# Side-chain changes in a minibinder against archaeal ribonuclease P protein component 2

Target, ribonuclease P protein component 2: MKDKPLPKSLREKKRYIAFQAYGQGIDQKAIGKAIYTSAGRLLGRLEMAKAGISIITFDEKTKKGILRVSTKYADHAKASLLFIQSIDDQETIVHSLVSSGMLKKAKAVLV

Starting minibinder, 85 residues: QFSIKRIIEFFLDLLKEDGSPDNEVVIELAEELLENFNEDNFKNKEFRDVFVENVLDQLEAVAKVYLSEAGRERFYKKLEELIDQ

Folding the sequences together gives this model.
């Protein structure tokens, strides 16, 4: 009983990073591409596949969103946000707000 | 007084001193960040203040990934010195 059996295979360790974008004309496709591009530069193709970065949600009015990433690569994903400097030739900043293992906690800063 | 450019410059020096050849990409990205930083590029004070805050917050994450423990200690010490000025 004590050694059993929350199957680790059913619970991948993920981090949810809530973030705020600053800039003009940013939609979910644009922010996703910017994040993937920056993280891809830092990690390279093999590690990027392991990181498993995906955009869970992005509100185009407030420009707040959540990305999900493997826990091992959470700091890499966070670091990559600093190096996003423009989207569609418009100056852009993407700032992390919180990092959490629980989606609900990350979502709490979006409101 | 306080200059985010000097912080980025010091961090870049640490990456070059402390890093292995594996830091080439992050050095390149930091050089791009520094090259593109210019007060004239940030005409809106609010946007510039967000940039400064972002650099301060996010360089910690970069330091965790790409600097040795000794390099991180030097970075945090220098950061405290520059902010106190």
């Amino acid at each position: 009983m004590k050694d059993k059996p929350l199957p680790k295979s059913l619970r991948e360790k993920k981090r949810y990073i809530a973030f705020q974008a600053y800039g003009q004309g940013i939609d979910q496709k644009a922010i996703g591409k910017a994040i993937y591009t920056s993280a891809g530069r830092l990690l390279g193709r093999l590690e990027m596949a392991k990181a498993g970065i995906s955009i869970i949600t992005f509100d185009e009015k407030t420009k707040k969103g959540i990305l999900r990433v493997s826990t091992k690569y959470a700091d890499h994903a966070k670091a990559s946000l600093l190096f996003i400097q423009s989207i569609d030739d418009q100056e852009t900043i993407v700032h992390s707000l919180v990092s959490s293992g629980m989606l609900k906690k990350a979502k709490a800063v979006l409101v | 007084q306080f200059s985010i450019k000097r912080i980025i410059e010091f961090f870049l020096d640490l990456l070059k001193e402390d890093g292995s050849p594996d830091n080439e990409v992050v050095i390149e990205l930091a050089e791009e960040l520094l090259e593109n930083f210019n007060e004239d590029n940030f005409k809106n004070k609010e946007f510039r203040d967000v940039f400064v805050e972002n650099v301060l917050d996010q360089l910690e994450a970069v330091a965790k990934v790409y600097l040795s423990e000794a390099g991180r200690e030097r970075f945090y010490k220098k950061l405290e010195e520059l902010i106190d000025q």

The site centres on a hydrophobic patch formed by the target's helical residues Leu42, Ala79, Leu82 and Phe83. Beside it lie the strand residues Tyr22, Ile93 and His95, while Arg41, Asp75, Lys78, Gln85 and Glu91 form a polar rim. The binder covers this surface with its second and third helices.

All structures and binding effects here are predicted, and none of the binders has been made or assayed. Each round mutates the current lead, the best binder so far. Mutated residues always belong to the binder, and the partners they contact belong to the target.

1. Asp57Leu and Tyr66Leu alter helix 3, where Asp57 hydrogen-bonds to target His95 and Tyr66 rests on Leu42. The variant is predicted to bind far less strongly than the starting design. No reliable binding geometry emerges, so the cause is unclear, although a polar group and an aromatic ring both disappear.

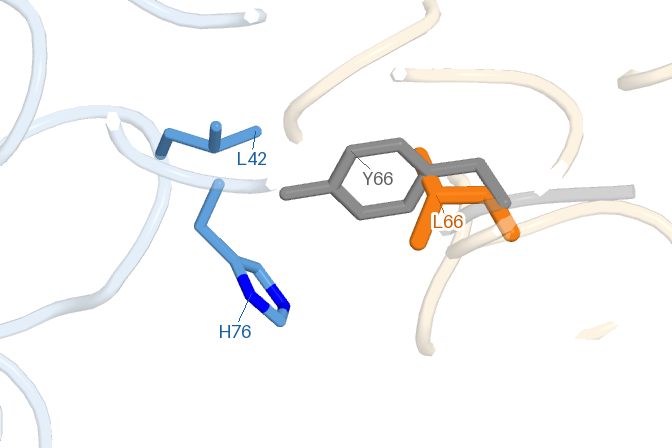
Tyr66Leu is shown near target Leu42 and His76, with the old side chain gray, the new one orange and target residues blue. These views use one predicted model apiece and draw its polar contacts as dashes; the description keeps to bonds found in a majority of the models.

2. Glu28Gln, Glu32Gln and Asp57Tyr remove three negative charges. In helix 2, Glu28 grazes target Arg41 and Glu32 forms a salt bridge with it; Asp57 bonds to His95. Modelled binding falls below that of the current lead. Gln32 keeps a hydrogen bond to Arg41, but Gln28 and Tyr57 find no lasting partner, and binder Leu29 leaves Arg41. Weaker attraction to this arginine may contribute.

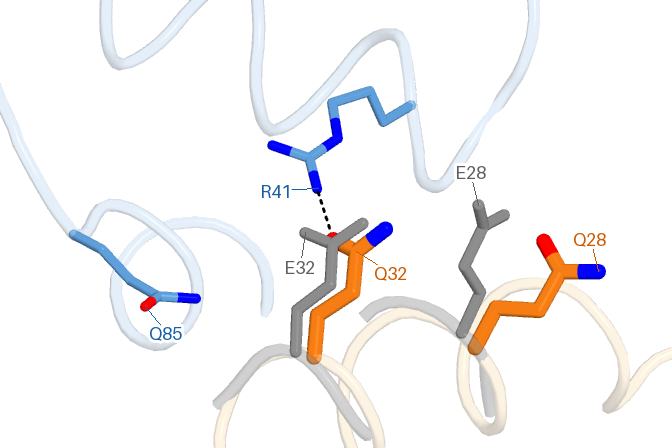
Glu32Gln and Glu28Gln are shown with target Arg41 and Gln85.

3. Leu29His, Lys64Arg and Tyr66Phe span both helices. Leu29 lies against target Arg41, Leu42 and Phe83, Lys64 pairs with Asp75, and Tyr66 meets Leu42. The predicted grip loosens greatly, and the variant cannot be placed with confidence. Polar histidine plausibly suits the hydrophobic patch poorly, though its effect is not isolated.

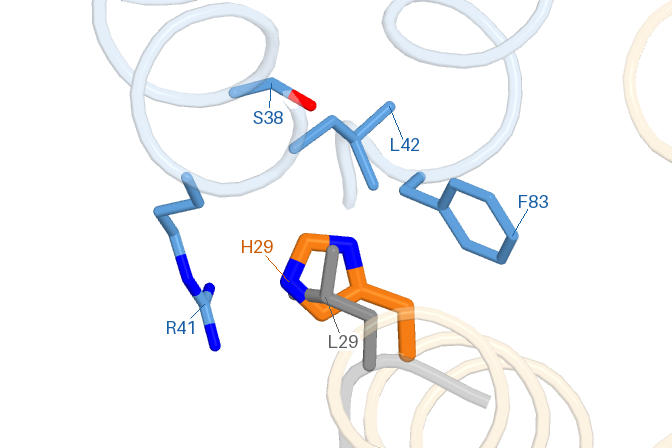
Leu29His is shown with target Ser38, Arg41, Leu42 and Phe83.

4. Val25Leu enlarges a helix 2 residue that brushes target Arg41 and Leu42, while Asp57Asn neutralizes the partner of target His95. This binder is computed to underperform the current lead. Leu25 remains marginal, and Asn57 gives up the hydrogen bond and only skims Lys78. The results suggest that an amide substitutes poorly for the carboxylate here.

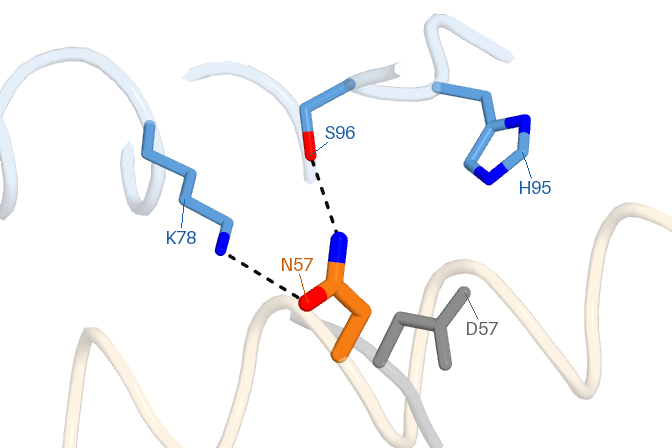
Asp57Asn is shown with target Lys78, His95 and Ser96.

5. Asn41Asp changes a loop residue at the fringe of target Glu91, and Leu59Val shortens a helix 3 contact with Leu82. The variant is expected to bind far more weakly than the current lead. Without a dependable model of the complex, repulsion from Glu91 and poorer coverage of Leu82 remain conjectures.

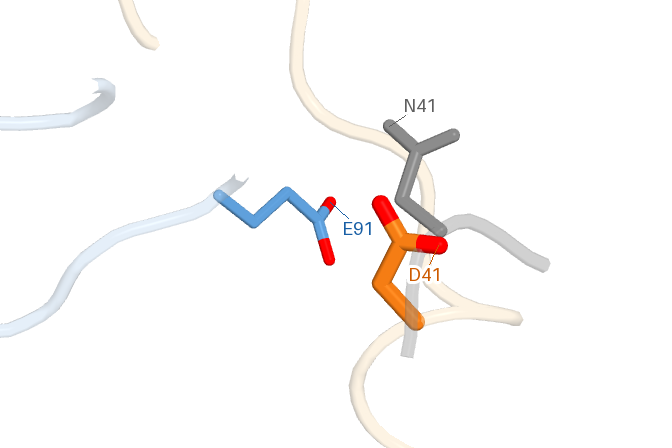
Asn41Asp is shown near target Glu91, with the variant laid onto the earlier design's pose.

6. Glu53Tyr and Gln58Val change helix 3, where Glu53 leans on target His95 and Gln58 touches Leu82 while hydrogen-bonding to Ser96. Predicted binding falls far short of the current lead, and the bound arrangement is uncertain. Valine lacks the reach and amide of glutamine and is less favorable in helices, any of which could matter.

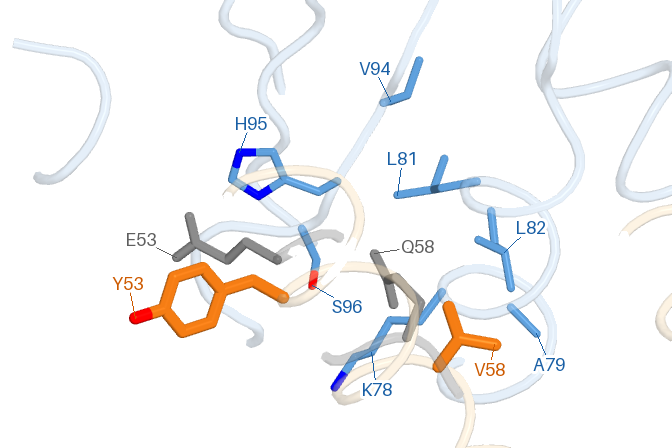
Gln58Val and Glu53Tyr are shown with target residues including Leu82, His95 and Ser96.

7. Ala30Gly, Asn54Thr and Lys64Arg come together. Ala30 in helix 2 scarcely reaches target Phe83; in helix 3, Asn54 covers Ile93 and His95 and Lys64 pairs with Asp75. The modelled grip tightens, and all three mutations are carried forward. Gly30 and Thr54 keep the old contacts, and Arg64 retains the salt bridge despite approaching the positive Lys78. Binder Gln58 trades its Leu82 packing for hydrogen bonds to the backbone of Lys78 and Ser96, and binder Ala61 reaches Asp75. Helix 3 may sit better, but no single mutation can be credited.

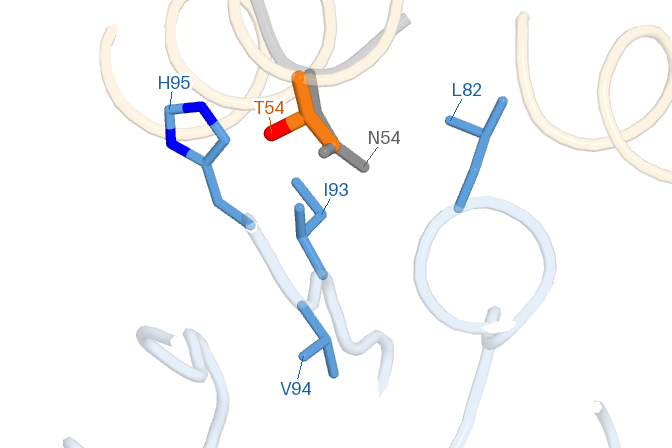
Asn54Thr is shown with target Leu82, Ile93, Val94 and His95.

8. Asn36Gln, Asp57His and Tyr66Glu replace residues that respectively hydrogen-bond to target Gln85, hydrogen-bond to His95 and lie against Leu42. This binder is predicted to underperform the current lead by a wide margin. It has no trustworthy placement, but a carboxylate beside hydrophobic Leu42 is one likely liability.

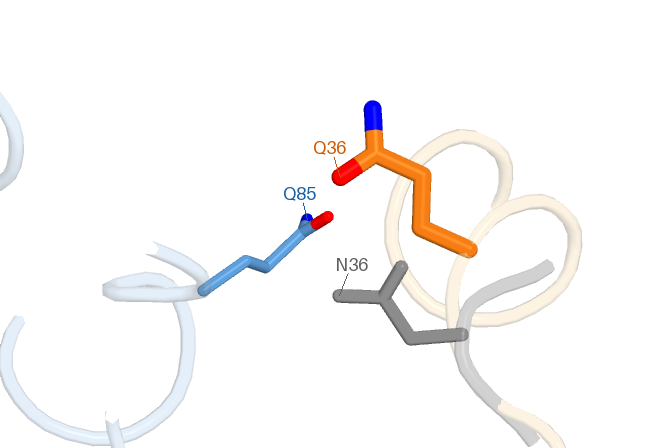
Asn36Gln is shown with target Gln85.

9. Gly30Val adds a side chain where the binder hardly meets target Phe83, and Phe37Arg replaces a loop residue with no stable target contact. The variant is predicted to bind more strongly and becomes the current lead. Val30 now sits against Phe83, while Arg37 lies along Gln85 and hydrogen-bonds to the backbone of Gln85 and Thr92. Arginine's length and hydrogen-bond donors suit exposed carbonyls. Together these gains seem to outweigh the packing lost by binder Val26 on Phe83 and by binder Leu33 and Asn36 on Gln85.

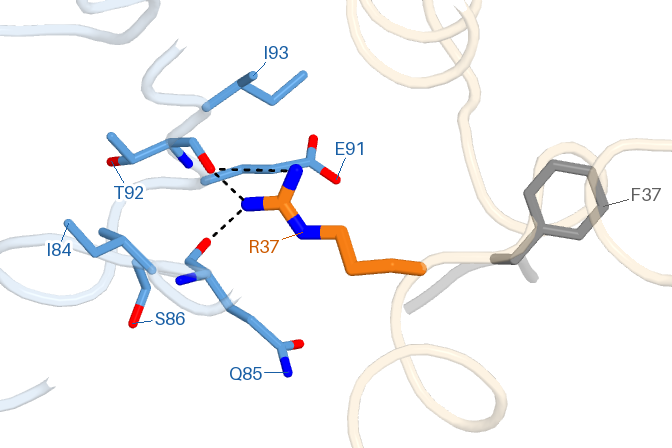
Phe37Arg is shown with target residues including Ile84, Gln85, Glu91 and Thr92.

10. Leu29Arg, Arg37Gly and Ala61Leu alter the leucine over target Arg41, Leu42 and Phe83, the arginine just introduced, and a helix 3 alanine against Lys78 and Ala79. Computed binding drops far below the current lead. Arg29 hydrogen-bonds to Ser38 and the Phe83 backbone, but leaves Leu42 and approaches the like-charged Arg41. Gly37 loses the backbone bonds, Leu61 keeps only Lys78, and binder Tyr66 also leaves Leu42. The new polar contacts apparently cannot repay these losses.

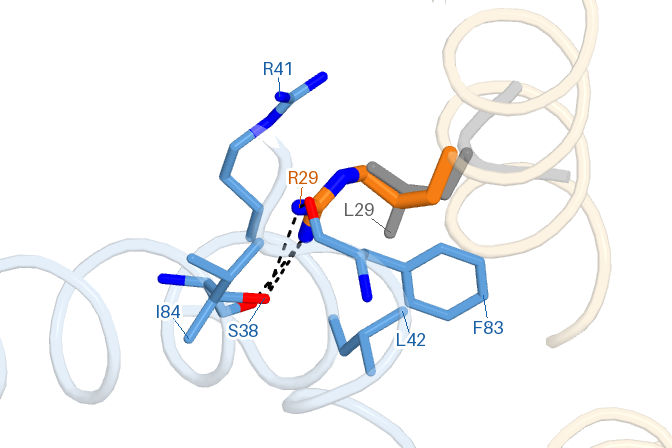
Leu29Arg is shown with target Ser38, Arg41, Leu42, Phe83 and Ile84.

11. Phe47Leu and Val50Ile reshape the start of helix 3. Both original residues contact target Tyr22 and Ile93, and Phe47 also reaches Glu91 and Thr92. The predicted grip tightens, and both mutations join the current lead. Leu47 keeps all these partners except Thr92, Ile50 keeps both of its own, and binder Val26 regains Phe83. The contacts explain little, though a smaller side chain beside a larger one may fit the strands more closely.

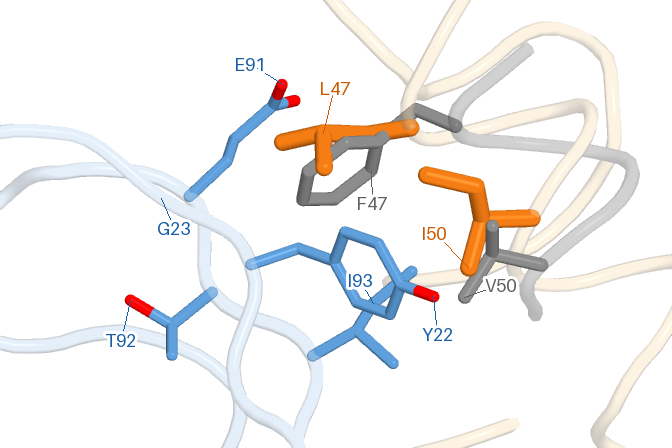
Phe47Leu and Val50Ile are shown with target residues including Tyr22, Glu91 and Ile93.

12. Glu53Gln and Gln58Ala revisit helix 3. In the current lead, Glu53 has no persistent partner, whereas Gln58 touches target Leu82 and His95 and hydrogen-bonds to the Val94 backbone. The variant is expected to underperform that lead. Gln53 reaches His95, but Ala58 retains only Leu82, and binder Lys43 and Asn44 lose their backbone bonds to Glu91. The missing hydrogen bonds probably outweigh packing gained on target Ile93 and Leu82.

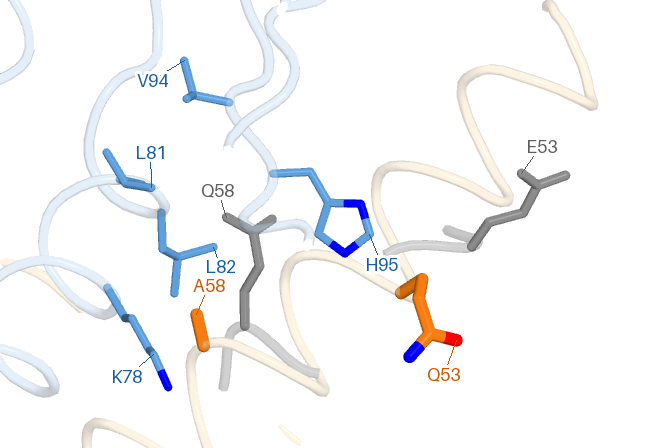
Gln58Ala and Glu53Gln are shown with target residues including Leu82, Val94 and His95.

13. Val52Ile, at a helix 3 position without regular target contact, accompanies Gln58Ala, which removes the amide bonded to target Val94. Predicted binding is weaker than in the current lead. Ile52 stays unengaged and Ala58 again meets only Leu82. Recurrence with a different companion mutation points toward the loss of glutamine.

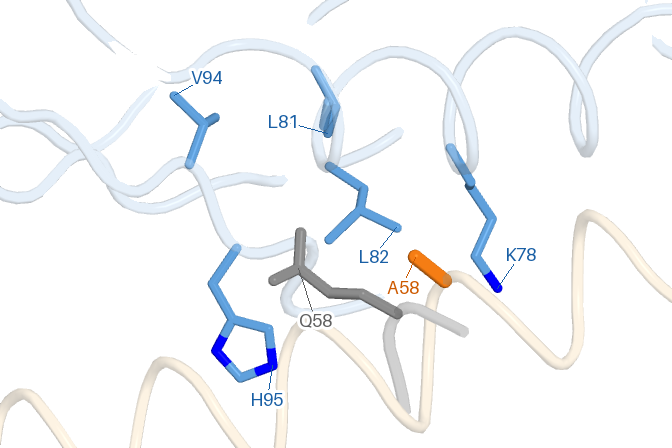
Gln58Ala is shown with target Lys78, Leu81, Leu82, Val94 and His95.

14. Asn44Asp changes a loop residue whose backbone bonds to target Glu91, and Val62Leu enlarges a helix 3 contact with Ala79 and Phe83. Modelled binding trails the current lead. Leu62 keeps the same partners, but Asp44 and its binder neighbour Lys43 release Glu91, and binder Val26 leaves Phe83. Repulsion between carboxylates is a plausible cause, as is crowding by leucine.

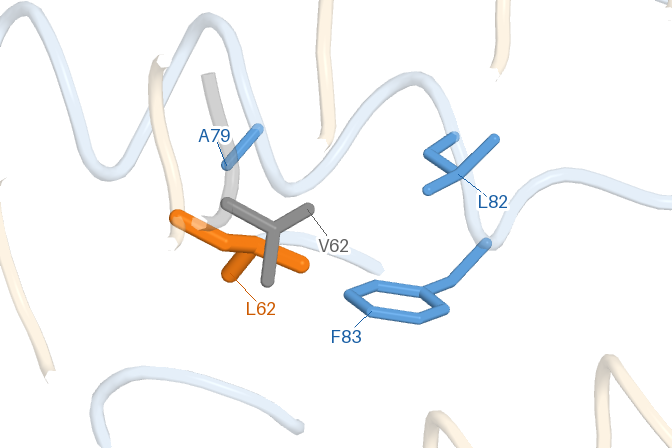
Val62Leu is shown with target Ala79, Leu82 and Phe83.

15. Val30Leu and Leu33Val exchange the helix 2 side chains facing target Phe83 and Leu82, respectively. The computed grip loosens. Both new residues contact Phe83, so position 33 no longer covers Leu82. Binder Val26 loses Phe83, and binder Arg37 trades its Gln85 backbone bond for a salt bridge with Glu91. The exchange may distribute bulk less well across the patch.

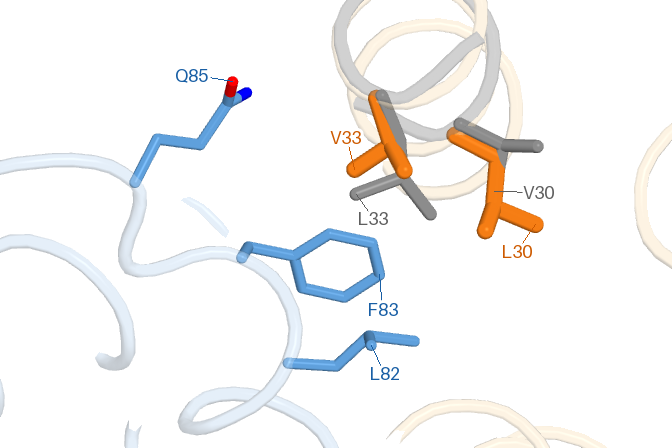
Leu33Val and Val30Leu are shown with target Leu82, Phe83 and Gln85.

16. Val30Leu, facing target Phe83, is now combined with Asn38Asp in a loop and Glu69Asp in helix 4, both at positions without steady partners. This binder is predicted to underperform the current lead. Neither aspartate engages the target, and Leu30 touches Phe83 while binder Val26 again loses it. Despite added packing on target Gln85 and Ala79, leucine seems to fit less well than valine.

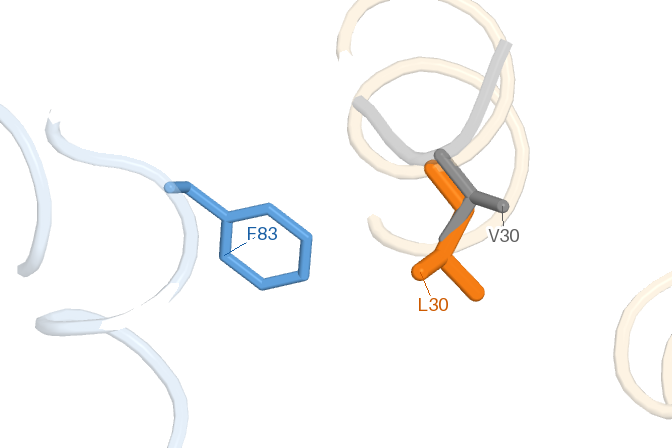
Val30Leu is shown with target Phe83.

17. Leu34Ala in helix 2 joins Glu53Gln and Gln58Ala. Of the original residues, only Gln58 consistently engages the target, at Leu82, Val94 and His95. The variant is expected to bind less strongly than the current lead. Ala34 has no partner, Gln53 meets His95, and Ala58 keeps only Leu82, again suggesting that a contact from position 53 cannot replace those of Gln58.

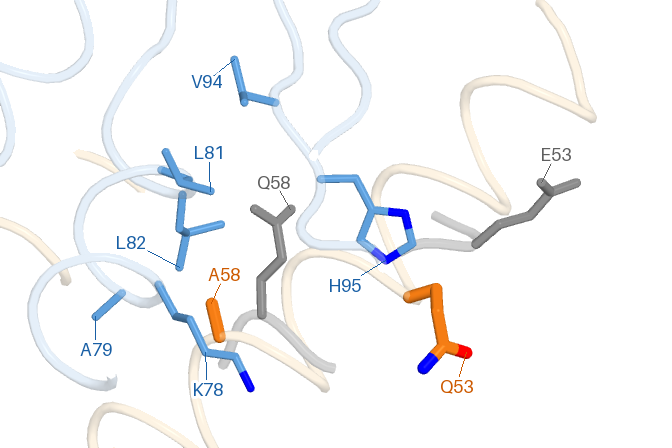
Gln58Ala and Glu53Gln are shown with target residues including Ala79, Leu82, Val94 and His95.

18. Leu29Ala trims the side chain spanning target Arg41, Leu42 and Phe83, and Gln58Ile replaces the glutamine at Leu82, Val94 and His95. Predicted binding falls far behind the current lead. Ala29 reaches only Phe83, and binder Tyr66 leaves Leu42, although binder Val25 now meets Arg41 and Leu42. Ile58 contacts Ala79, Leu82 and His95 without the backbone bond. Reduced hydrophobic coverage and the missing amide probably both contribute.

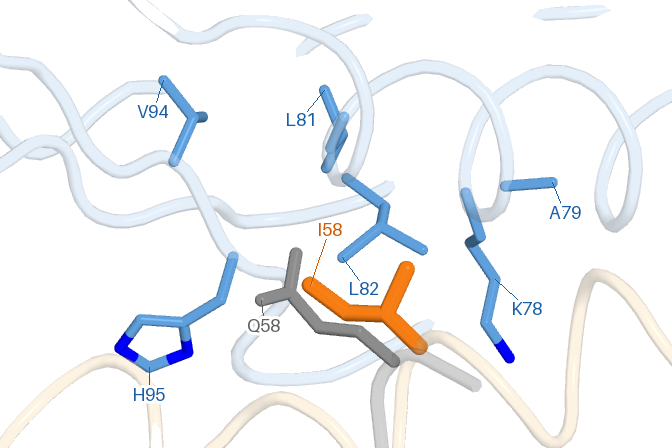
Gln58Ile is shown with target residues including Ala79, Leu82, Val94 and His95.

The best design overall is the lead from round 11, which carries Ala30Val, Phe37Arg, Phe47Leu, Val50Ile, Asn54Thr and Lys64Arg relative to the start. It is predicted to bind far better than the starting design, and its interface is modelled with confidence.

Final sequence: QFSIKRIIEFFLDLLKEDGSPDNEVVIELVEELLENRNEDNFKNKELRDIFVETVLDQLEAVARVYLSEAGRERFYKKLEELIDQ

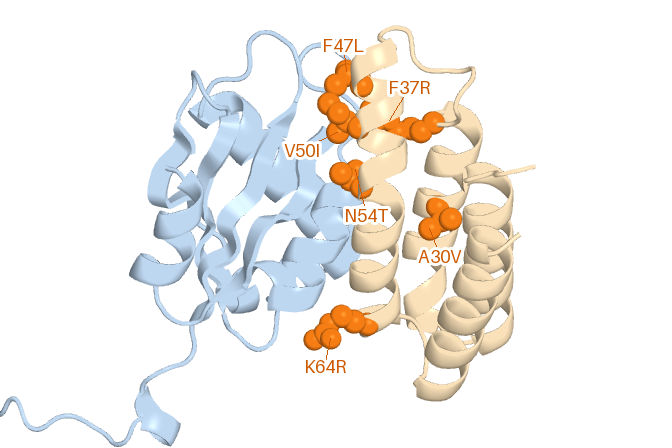
The whole final complex is shown with the target pale blue, the binder pale orange and side chains that differ from the start as orange spheres.

The predictions favor a binder that covers target Leu42, Ala79, Leu82 and Phe83 with well-sized hydrophobic side chains: Val26, Leu29, Val30 and Leu33 from helix 2, and Leu59, Val62 and Tyr66 from helix 3. On the strands, they favor binder Leu47 and Ile50 against target Tyr22 and Ile93, with binder Thr54 beside His95. Long polar side chains, binder Arg37 and Gln58, reach the target backbone. At the rim, binder Glu32 and Arg64 complement target Arg41 and Asp75, while the binder's loop backbone at positions 43 and 44 holds target Glu91.

The predictions disfavor variants with a polar or small residue at binder position 29, leucine at 30, a nonpolar residue at 58, or a new acidic residue near target Glu91. Variants replacing binder Tyr66 or Asp57 also fare worse, although Asp57 has no steady contact in the final complex. Because every round combines mutations, each of these single-position preferences remains an inference.